The binder covers a mostly helical face of the addiction module toxin RelE from Weissella confusa, a surface rich in aspartate and glutamate, with leucine, valine, alanine, phenylalanine and tyrosine side chains set among the acids. RelE toxins are best known for cutting messenger RNA on the ribosome. The target chain, which may be one domain of the full protein, was as follows.

Target sequence: MEEQLTFPDGLKPVLPNVFLSRVTRFIADNDLKDISEDIYDELEAAVDFLAETNTLPPEYKLHLLVKQPWLGYLEFHLFDDILIIAKYNNRQNTFKFLWIKTHEELHDGNIE

The binder was an antibody Fv, with its heavy-chain variable domain called HC here and its light-chain variable domain LC. Residues are numbered sequentially along each chain as shown, not by an antibody scheme.

Starting design: VH: QVQLQHSGGGLEQPGGSLRISCAASGFTVSDYAMSWVRQAPGKGLQWVSTIGWIDGITHYADSVRGRFTVSRDTSKNMVYLQMNSLRVEDTALYYCVKIGALEDFWGQGTLVTVSS VL: DIQMTQSPATLSVSPGETVTLSCRASQSVNNKLAWYRHKAGQAPMILVSGASTRASGAPARFSGSGYGTEFTLTITSLQSEDFAVYYCLQHNSRPWTFGQGTKVEVK

Folding the sequences together gives this model.
Amino acid sequence: MEEQLTFPDGLKPVLPNVFLSRVTRFIADNDLKDISEDIYDELEAAVDFLAETNTLPPEYKLHLLVKQPWLGYLEFHLFDDILIIAKYNNRQNTFKFLWIKTHEELHDGNIE
Amino acid sequence: QVQLQHSGGGLEQPGGSLRISCAASGFTVSDYAMSWVRQAPGKGLQWVSTIGWIDGITHYADSVRGRFTVSRDTSKNMVYLQMNSLRVEDTALYYCVKIGALEDFWGQGTLVTVSS
Amino acid sequence: DIQMTQSPATLSVSPGETVTLSCRASQSVNNKLAWYRHKAGQAPMILVSGASTRASGAPARFSGSGYGTEFTLTITSLQSEDFAVYYCLQHNSRPWTFGQGTKVEVK
Repeated sequence: MEEQLTFPDGLKPVLPNVFLSRVTRFIADNDLKDISEDIYDELEAAVDFLAETNTLPPEYKLHLLVKQPWLGYLEFHLFDDILIIAKYNNRQNTFKFLWIKTHEELHDGNIE
Repeated sequence: QVQLQHSGGGLEQPGGSLRISCAASGFTVSDYAMSWVRQAPGKGLQWVSTIGWIDGITHYADSVRGRFTVSRDTSKNMVYLQMNSLRVEDTALYYCVKIGALEDFWGQGTLVTVSS
Repeated sequence: DIQMTQSPATLSVSPGETVTLSCRASQSVNNKLAWYRHKAGQAPMILVSGASTRASGAPARFSGSGYGTEFTLTITSLQSEDFAVYYCLQHNSRPWTFGQGTKVEVK
């Protein structure tokens, strides 16, 4: 069990356009249109938590990834098999969203 | 300082239309989910509608779906609730709400009265 | 729709008492439950989010507990501002729904 990850005050969540495009593609590729509204709701909630509290509640299971190719990236669970991959920049105090993947996609090492 | 200023309330007949508004200051309305909540006289709170911030997806209580439309105007920093086909049971004090993770912020409300 | 049932409907108590309010969901809402205090003439105030996390600005005398379908709000040492109506809100499933409220009034 890893230590609870918290960040300095003023943490800035960042959702680049490329990440938002990856969300749209992920929903289509995994036939998840039925729950697309739930996915966006949970993303909004996660961003709000990061901005307001500089961390995520424990149920998101935020942790560092420790295996290649993901070494040094952060991961948390939006849902049981819907994972967000992110990166923290300590100079800017930013939490940058990068990918959305299933466990299978993550283990395949697809950096797409 | 977060502030939510209501306007547009008033009296209307059943079947009529009314738009109520919420002017925001201290934050940008497109950065947060914004909700409308109402309280009919002598009744409890009822969640009416929400507009999300990532994709602008809207949601409505069953009792208002198809009649009410939530929207926002980022240039004016305003949130709107367009109420069509009004019914007597829509009579209520309507609150605009900024949604956060551990905090939300409620306006003071605007009264809408629907009677013949 | 998920129905939220609060009990008791009304509670008559003296200042300084400790009270526990209940909220039950018709199906699981996980931890997606908030508690509000609504004083007459004021906008509602969030007290607890995530079933058990006290909201920013909420007094320490408020604490929440529960998961799934059964939730409680405990208020220790009631203050004058606590004589109000309390609502639970589930935001797990659309549409989001409030309980009918518990009125806490002075004996």

Every structure and every binding outcome described here was calculated; none was measured. Each trial applied its edits to the working design, meaning the best design so far, and only a predicted improvement replaced it.

Trial 1 combined HC Trp53Thr, HC Gly100Thr and HC Leu102Phe. Trp53, in CDR-H2, packed on target Glu44 and Val47, and its backbone hydrogen-bonded to Glu44. In CDR-H3, Gly100 lay at the fringe of Asp48 and Glu52, while Leu102 packed on Phe49 and Thr53 and made a backbone hydrogen bond to Glu52. Put simply, the three edits were predicted to make this binder stick to the target far less tightly. The model could not place the new residues reliably, so no replacement contacts can be named. One plausible factor was the loss of side-chain size at position 53.

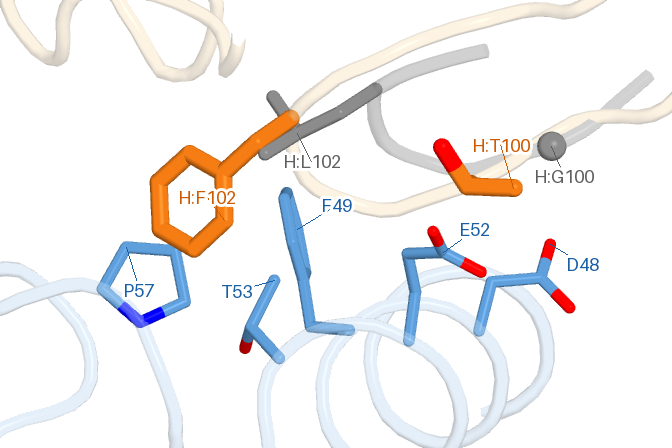
HC Leu102Phe and Gly100Thr near target Asp48, Phe49, Glu52, Thr53 and Pro57, with the old side chains in gray, the new ones in orange and the target in blue. Dashes in these pictures mark polar contacts in a single prediction; some don't hold up in repeat predictions, and the text doesn't count them.

Trial 2 paired HC Trp53Val with HC Ile99His. Trp53 was still the residue packed on target Glu44 and Val47; Ile99, in CDR-H3, only grazed Asp48. The pair was likely, relative to the working design, strongly detrimental to binding the target. Neither new side chain had a dependable position. Valine is apolar, like tryptophan, but much smaller, and may have covered too little of this surface; the contribution of His99 could not be separated.

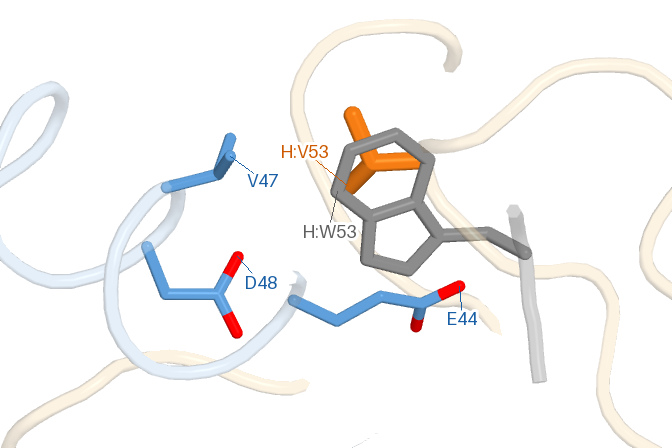
HC Trp53Val beside target Glu44, Val47 and Asp48.

Trial 3 paired HC Ile54Asp with HC Gly100Asp. Ile54, in CDR-H2, packed on target Leu15, Tyr40, Leu43 and Glu44, and its backbone hydrogen-bonded to Glu44. Gly100 made only marginal contact with Asp48 and Glu52. By prediction, the two edits left the binder a much weaker one. The modelled contacts of both aspartates were too uncertain to read. A likely reason is charge: each edit put a negative side chain near target acids, and at position 54 it also replaced an apolar one.

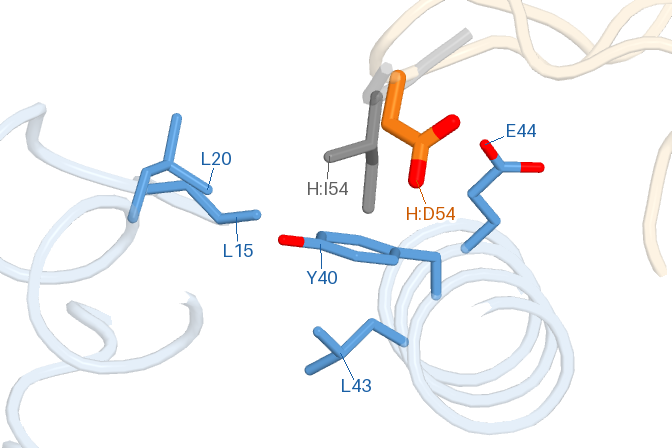
HC Ile54Asp, laid onto the earlier design's pose, with target Leu15, Leu20, Tyr40, Leu43 and Glu44.

Trial 4 joined HC Gly100His to LC Asn31Tyr. Gly100 was the same lightly touching CDR-H3 residue, and Asn31, in CDR-L1, hydrogen-bonded to target Glu59. With the double mutant set against the working design as reference, the predicted result was far worse. No trustworthy contacts emerged for either new residue. Added bulk where glycine had sat close to the target may have disturbed CDR-H3, though Tyr31 could equally have contributed.

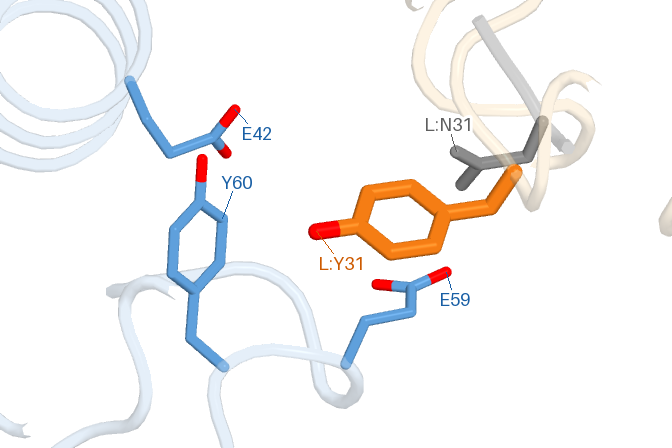
LC Asn31Tyr beside target Glu42, Glu59 and Tyr60.

Trial 5 combined HC Ile57Thr with LC Arg94Tyr. Ile57, in CDR-H2, lightly touched target Glu37 and Tyr40. Arg94, in CDR-L3, formed salt bridges with Glu37 and Asp41. The double variant looked like a far worse binder than the working design, according to the prediction. The new residues were not confidently positioned. Tyrosine carries no positive charge to pair with the two acids, which probably accounted for part of the loss.

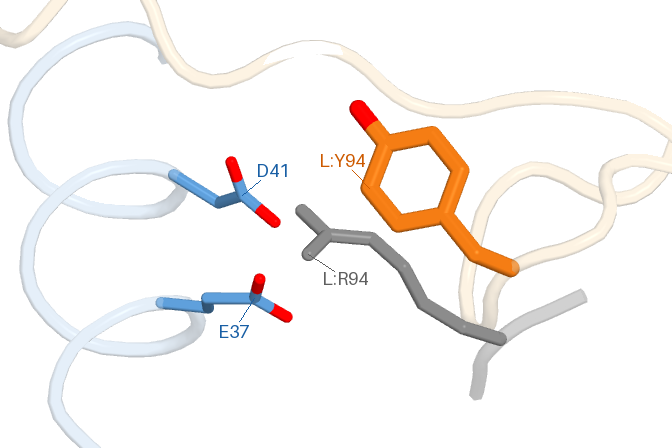
LC Arg94Tyr facing target Glu37 and Asp41.

Trial 6 combined HC Ala101Ser with LC Thr53Asn. Ala101, in CDR-H3, packed on target Asp48 and Phe49, and its backbone hydrogen-bonded to Glu52. Thr53, in CDR-L2, had no lasting contact with the target. Put simply, these edits were predicted to make the binder stick to the target less tightly, a plain loss rather than a large one. The model gave no clear view of either new side chain. Serine is nearly as small as alanine but polar, so it may have suited the Phe49 surface less well.

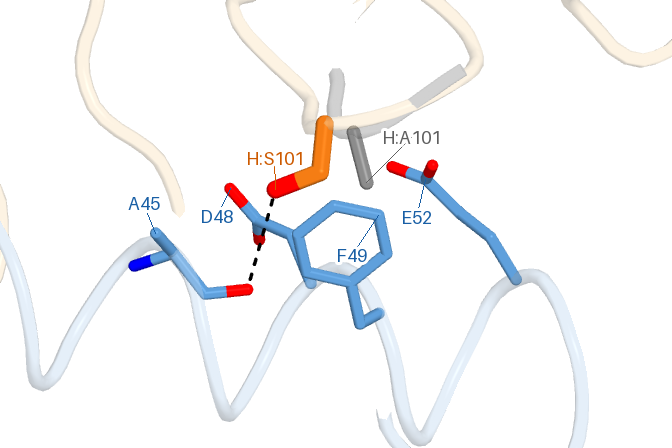
HC Ala101Ser near target Ala45, Asp48, Phe49 and Glu52.

Trial 7 combined HC Ile54Gly with HC Ala101Asp. Ile54 supplied the apolar contacts to target Leu15, Tyr40 and Leu43, and Ala101 those to Asp48 and Phe49. The pair was likely strongly detrimental to binding the target, relative to the working design. Its new contacts could not be resolved. Glycine removed the whole isoleucine side chain, a probable cost, but the aspartate brought in near Asp48 was changed at the same time.

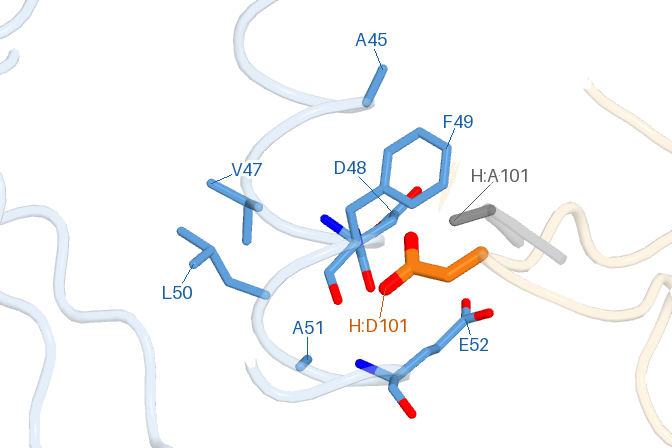
HC Ala101Asp, laid onto the earlier design's pose, with target Ala45, Val47, Asp48, Phe49, Leu50, Ala51 and Glu52.

Trial 8 combined HC Ile54Pro with HC Leu102Ile. Both original residues joined side-chain packing to a backbone hydrogen bond, Ile54 with target Glu44 and Leu102 with Glu52. The prediction was that the edits left the binder a much weaker binder. Neither replacement was placed with confidence. Proline restricts the backbone, which may have mattered where the backbone itself held Glu44; whether isoleucine at 102 did any harm remained unknown.

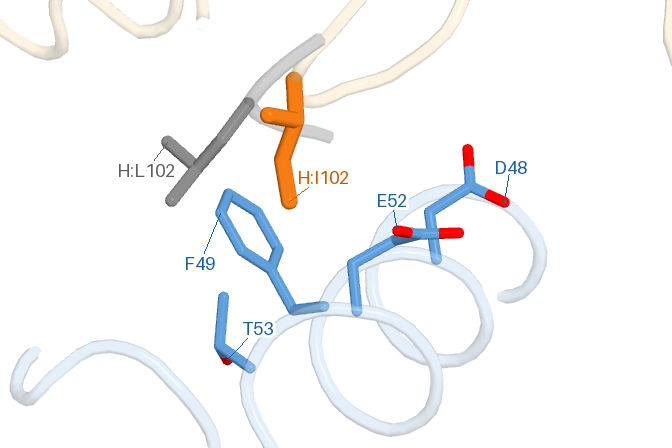
HC Leu102Ile beside target Asp48, Phe49, Glu52 and Thr53.

Trial 9 combined HC Tyr32Arg with LC Arg94Lys. Tyr32, in CDR-H1, had no steady contact with the target, while Arg94 held its salt bridges to target Glu37 and Asp41. With the double mutant compared against the working design, the prediction was better. Arg32 formed a new salt bridge with Asp48, and Lys94 kept both of its predecessor's. Trp53 also packed on Leu15, and the backbone of HC Glu103 hydrogen-bonded to Glu52, although its like charge lay close by; the LC Asn31 bond to Glu59 disappeared. The added positive charge opposite Asp48 is the likeliest reason, though the edits were not tested apart. Both were carried forward.

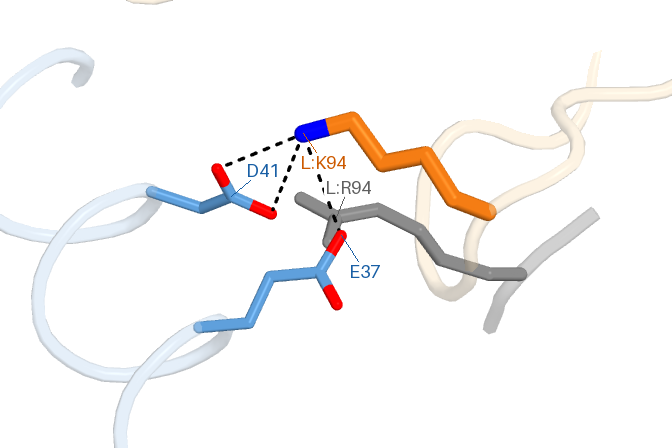
LC Arg94Lys beside target Glu37 and Asp41.

Trial 10, built on that new working design, combined HC Ile54Ser, HC Leu102Phe and HC Glu103Leu. Ile54 packed on target Tyr40, Leu43 and Glu44, and Leu102 on Phe49. Glu103, in CDR-H3, packed on Glu52 and bonded to it through its backbone despite the like charges. The triple variant looked like a far worse binder than the working design, again by prediction. The new residues' contacts were left unsettled. Serine is smaller and more polar than isoleucine, a poor match for Tyr40 and Leu43, but the CDR-H3 edits could not be excluded as causes.

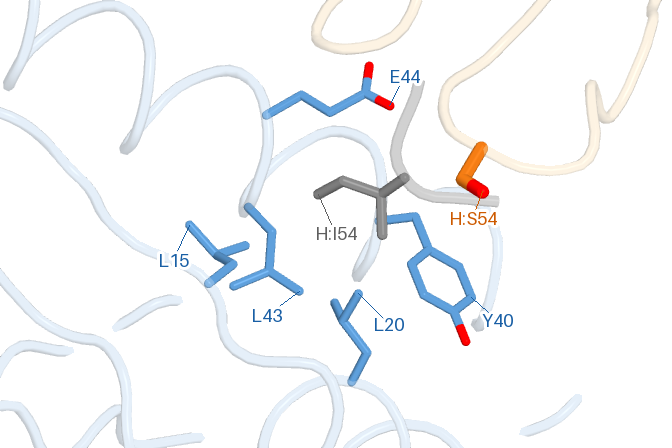
HC Ile54Ser, laid onto the earlier design's pose, with target Leu15, Leu20, Tyr40, Leu43 and Glu44.

Trial 11 combined HC Trp53Arg with HC Ala101Ser. Trp53 now packed on target Leu15, Glu44 and Val47, with its backbone bonded to Glu44; Ala101 still packed on Asp48 and Phe49. Put simply, the pair was predicted to make the binder stick to the target far less tightly. Arg53 kept the backbone bond and the packing on Val47 but lost Leu15 and Glu44. Ser101 hydrogen-bonded to Glu52 without packing on Phe49, and the Glu103 backbone bond was lost. LC Asn31 regained its bond to Glu59, and HC Leu102 packed on Glu52. Lost packing may explain part of the drop, but the contacts do not fully account for its size.

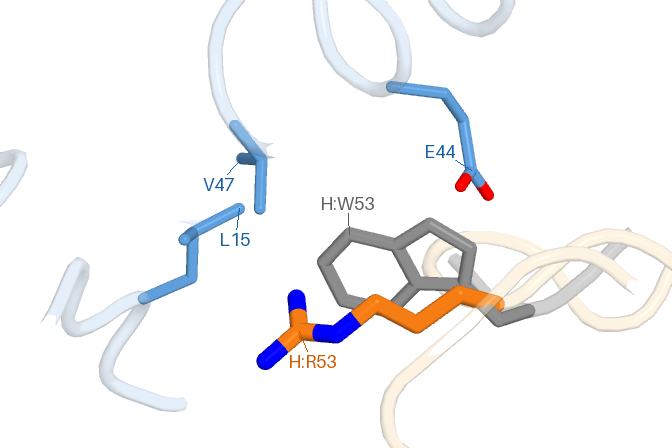
HC Trp53Arg near target Leu15, Glu44 and Val47.

Trial 12 combined HC Arg32Tyr and LC Lys94Arg, which restored the starting residues, with HC Glu103Pro. Arg32 made the salt bridge to target Asp48, Lys94 those to Glu37 and Asp41, and Glu103 the backbone bond to Glu52. The three edits were likely, relative to the working design, strongly detrimental to binding the target. None of the new residues had a reliable pose. Losing the positive charge opposite Asp48 is one probable cause; stiff proline in CDR-H3 may have been another.

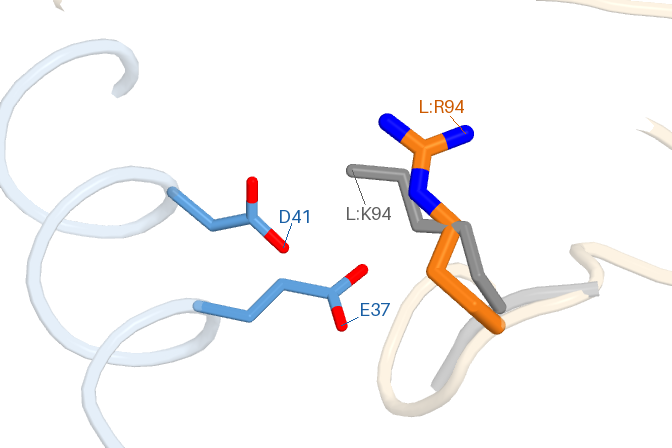
LC Lys94Arg, laid onto the earlier design's pose, with target Glu37 and Asp41.

Trial 13 combined HC Ala101Ser with LC His91Tyr. Ala101 packed on target Asp48 and Phe49 and made its backbone bond to Glu52, whereas His91, in CDR-L3, touched nothing steadily. The prediction was that these edits left the binder a weaker binder, by a plain margin. Ser101 kept a hydrogen bond to Glu52 but not the packing, and the Glu103 backbone bond was lost. Tyr91 also made no steady contact, while LC Thr53 came to pack on Phe49. The polar serine was probably a poorer partner for Phe49 than alanine.

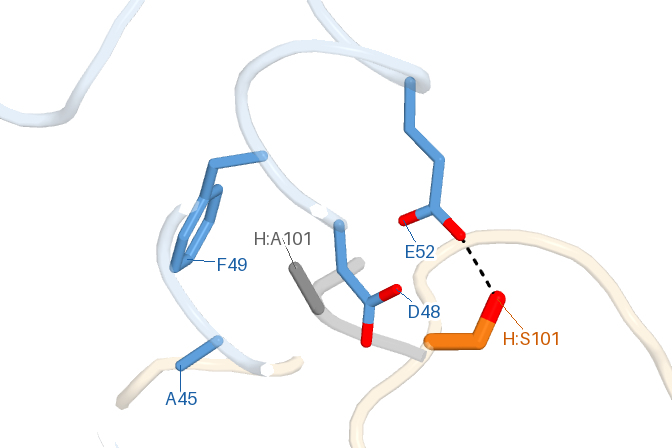
HC Ala101Ser beside target Ala45, Asp48, Phe49 and Glu52.

Trial 14 combined HC His59Asn, HC Gly100Tyr and LC Lys94Tyr. His59, in CDR-H2, packed on target Glu37; Gly100 skimmed Asp48 and Glu52; Lys94 held its two salt bridges. With the triple mutant set against the working design, the prediction was worse. Asn59 hydrogen-bonded to Glu37, Tyr100 made only slight contact with Asp48, and Tyr94 packed on and hydrogen-bonded to Asp41. HC Ile57 gained packing on Glu37 and LC Asn31 its bond to Glu59, while Glu103 no longer packed on Glu52. The likeliest cost was the missing positive charge at LC position 94.

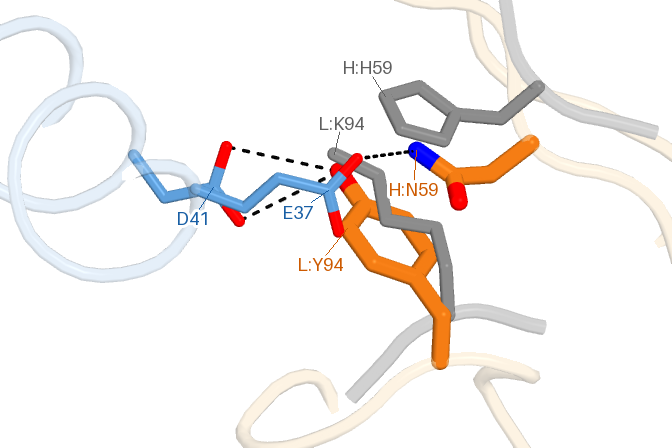
LC Lys94Tyr and HC His59Asn near target Glu37 and Asp41.

Trial 15 combined HC Gly52Arg, HC Trp53Arg and HC Asp55Leu, all in CDR-H2. Gly52 barely reached target Glu44. Trp53 packed on Leu15, Glu44 and Val47, with its backbone bonded to Glu44. Asp55 packed on Tyr40 but set a like charge near Glu44. The triple variant looked like a better binder than the working design, as predicted. Arg52 made salt bridges with Glu37, Asp41 and Glu44, hydrogen-bonded to the backbone of Glu37, and packed on Tyr40 and Glu44. Arg53 kept its backbone bond and its packing on Glu44 and Val47, losing only Leu15; Leu55 stayed on Tyr40, which Ile57 also joined. The gain probably came from a better charge match, but the share of each edit is unknown. All three were carried forward.

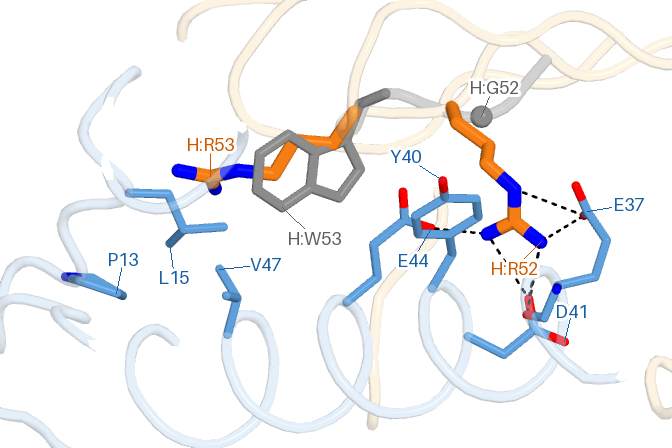
HC Trp53Arg and Gly52Arg with target Pro13, Leu15, Glu37, Tyr40, Asp41, Glu44 and Val47.

The best design overall was therefore the one from trial 15, carrying HC Tyr32Arg, Gly52Arg, Trp53Arg and Asp55Leu with LC Arg94Lys. It was predicted to bind far better than the starting design, and its modelled interface was moderately confident.

Final design: VH: QVQLQHSGGGLEQPGGSLRISCAASGFTVSDRAMSWVRQAPGKGLQWVSTIRRILGITHYADSVRGRFTVSRDTSKNMVYLQMNSLRVEDTALYYCVKIGALEDFWGQGTLVTVSS VL: DIQMTQSPATLSVSPGETVTLSCRASQSVNNKLAWYRHKAGQAPMILVSGASTRASGAPARFSGSGYGTEFTLTITSLQSEDFAVYYCLQHNSKPWTFGQGTKVEVK

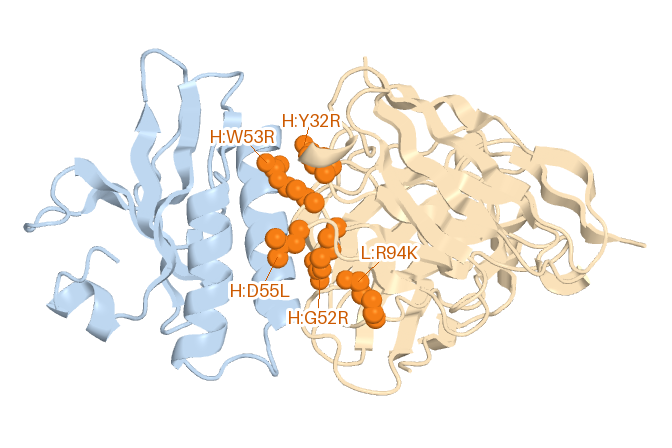
The whole final complex, with the target in pale blue, the binder in pale orange and the side chains that differ from the start as orange spheres.

Taken together, the predictions favored a binder that met this acidic helical face with positive charge around an apolar core. HC Arg32 faced Asp48 and Glu52, HC Arg52 faced Glu37, Asp41 and Glu44, and LC Lys94 shared Glu37 and Asp41. LC Lys32, never edited, paired with Glu42. At LC position 94, lysine and arginine both kept the salt bridges, while both trials with tyrosine lost ground.

The core needed apolar side chains. HC Ile54 sat against Leu15, Leu20, Tyr40 and Leu43, and every trial that replaced it, with aspartate, glycine, proline or serine, fell far behind. HC Ala101 and Leu102 covered Phe49, and no trial that changed either was favored. HC position 53 was less clear-cut: threonine and valine appeared only in losing trials, whereas arginine lost beside Ser101 and won beside Arg52 and Leu55.

The predictions advised against new negative charge facing the acids, substitutions at HC Gly100, and proline at HC positions 54 or 103. Because these edits were always tested in company, each caution remains an inference rather than an isolated effect.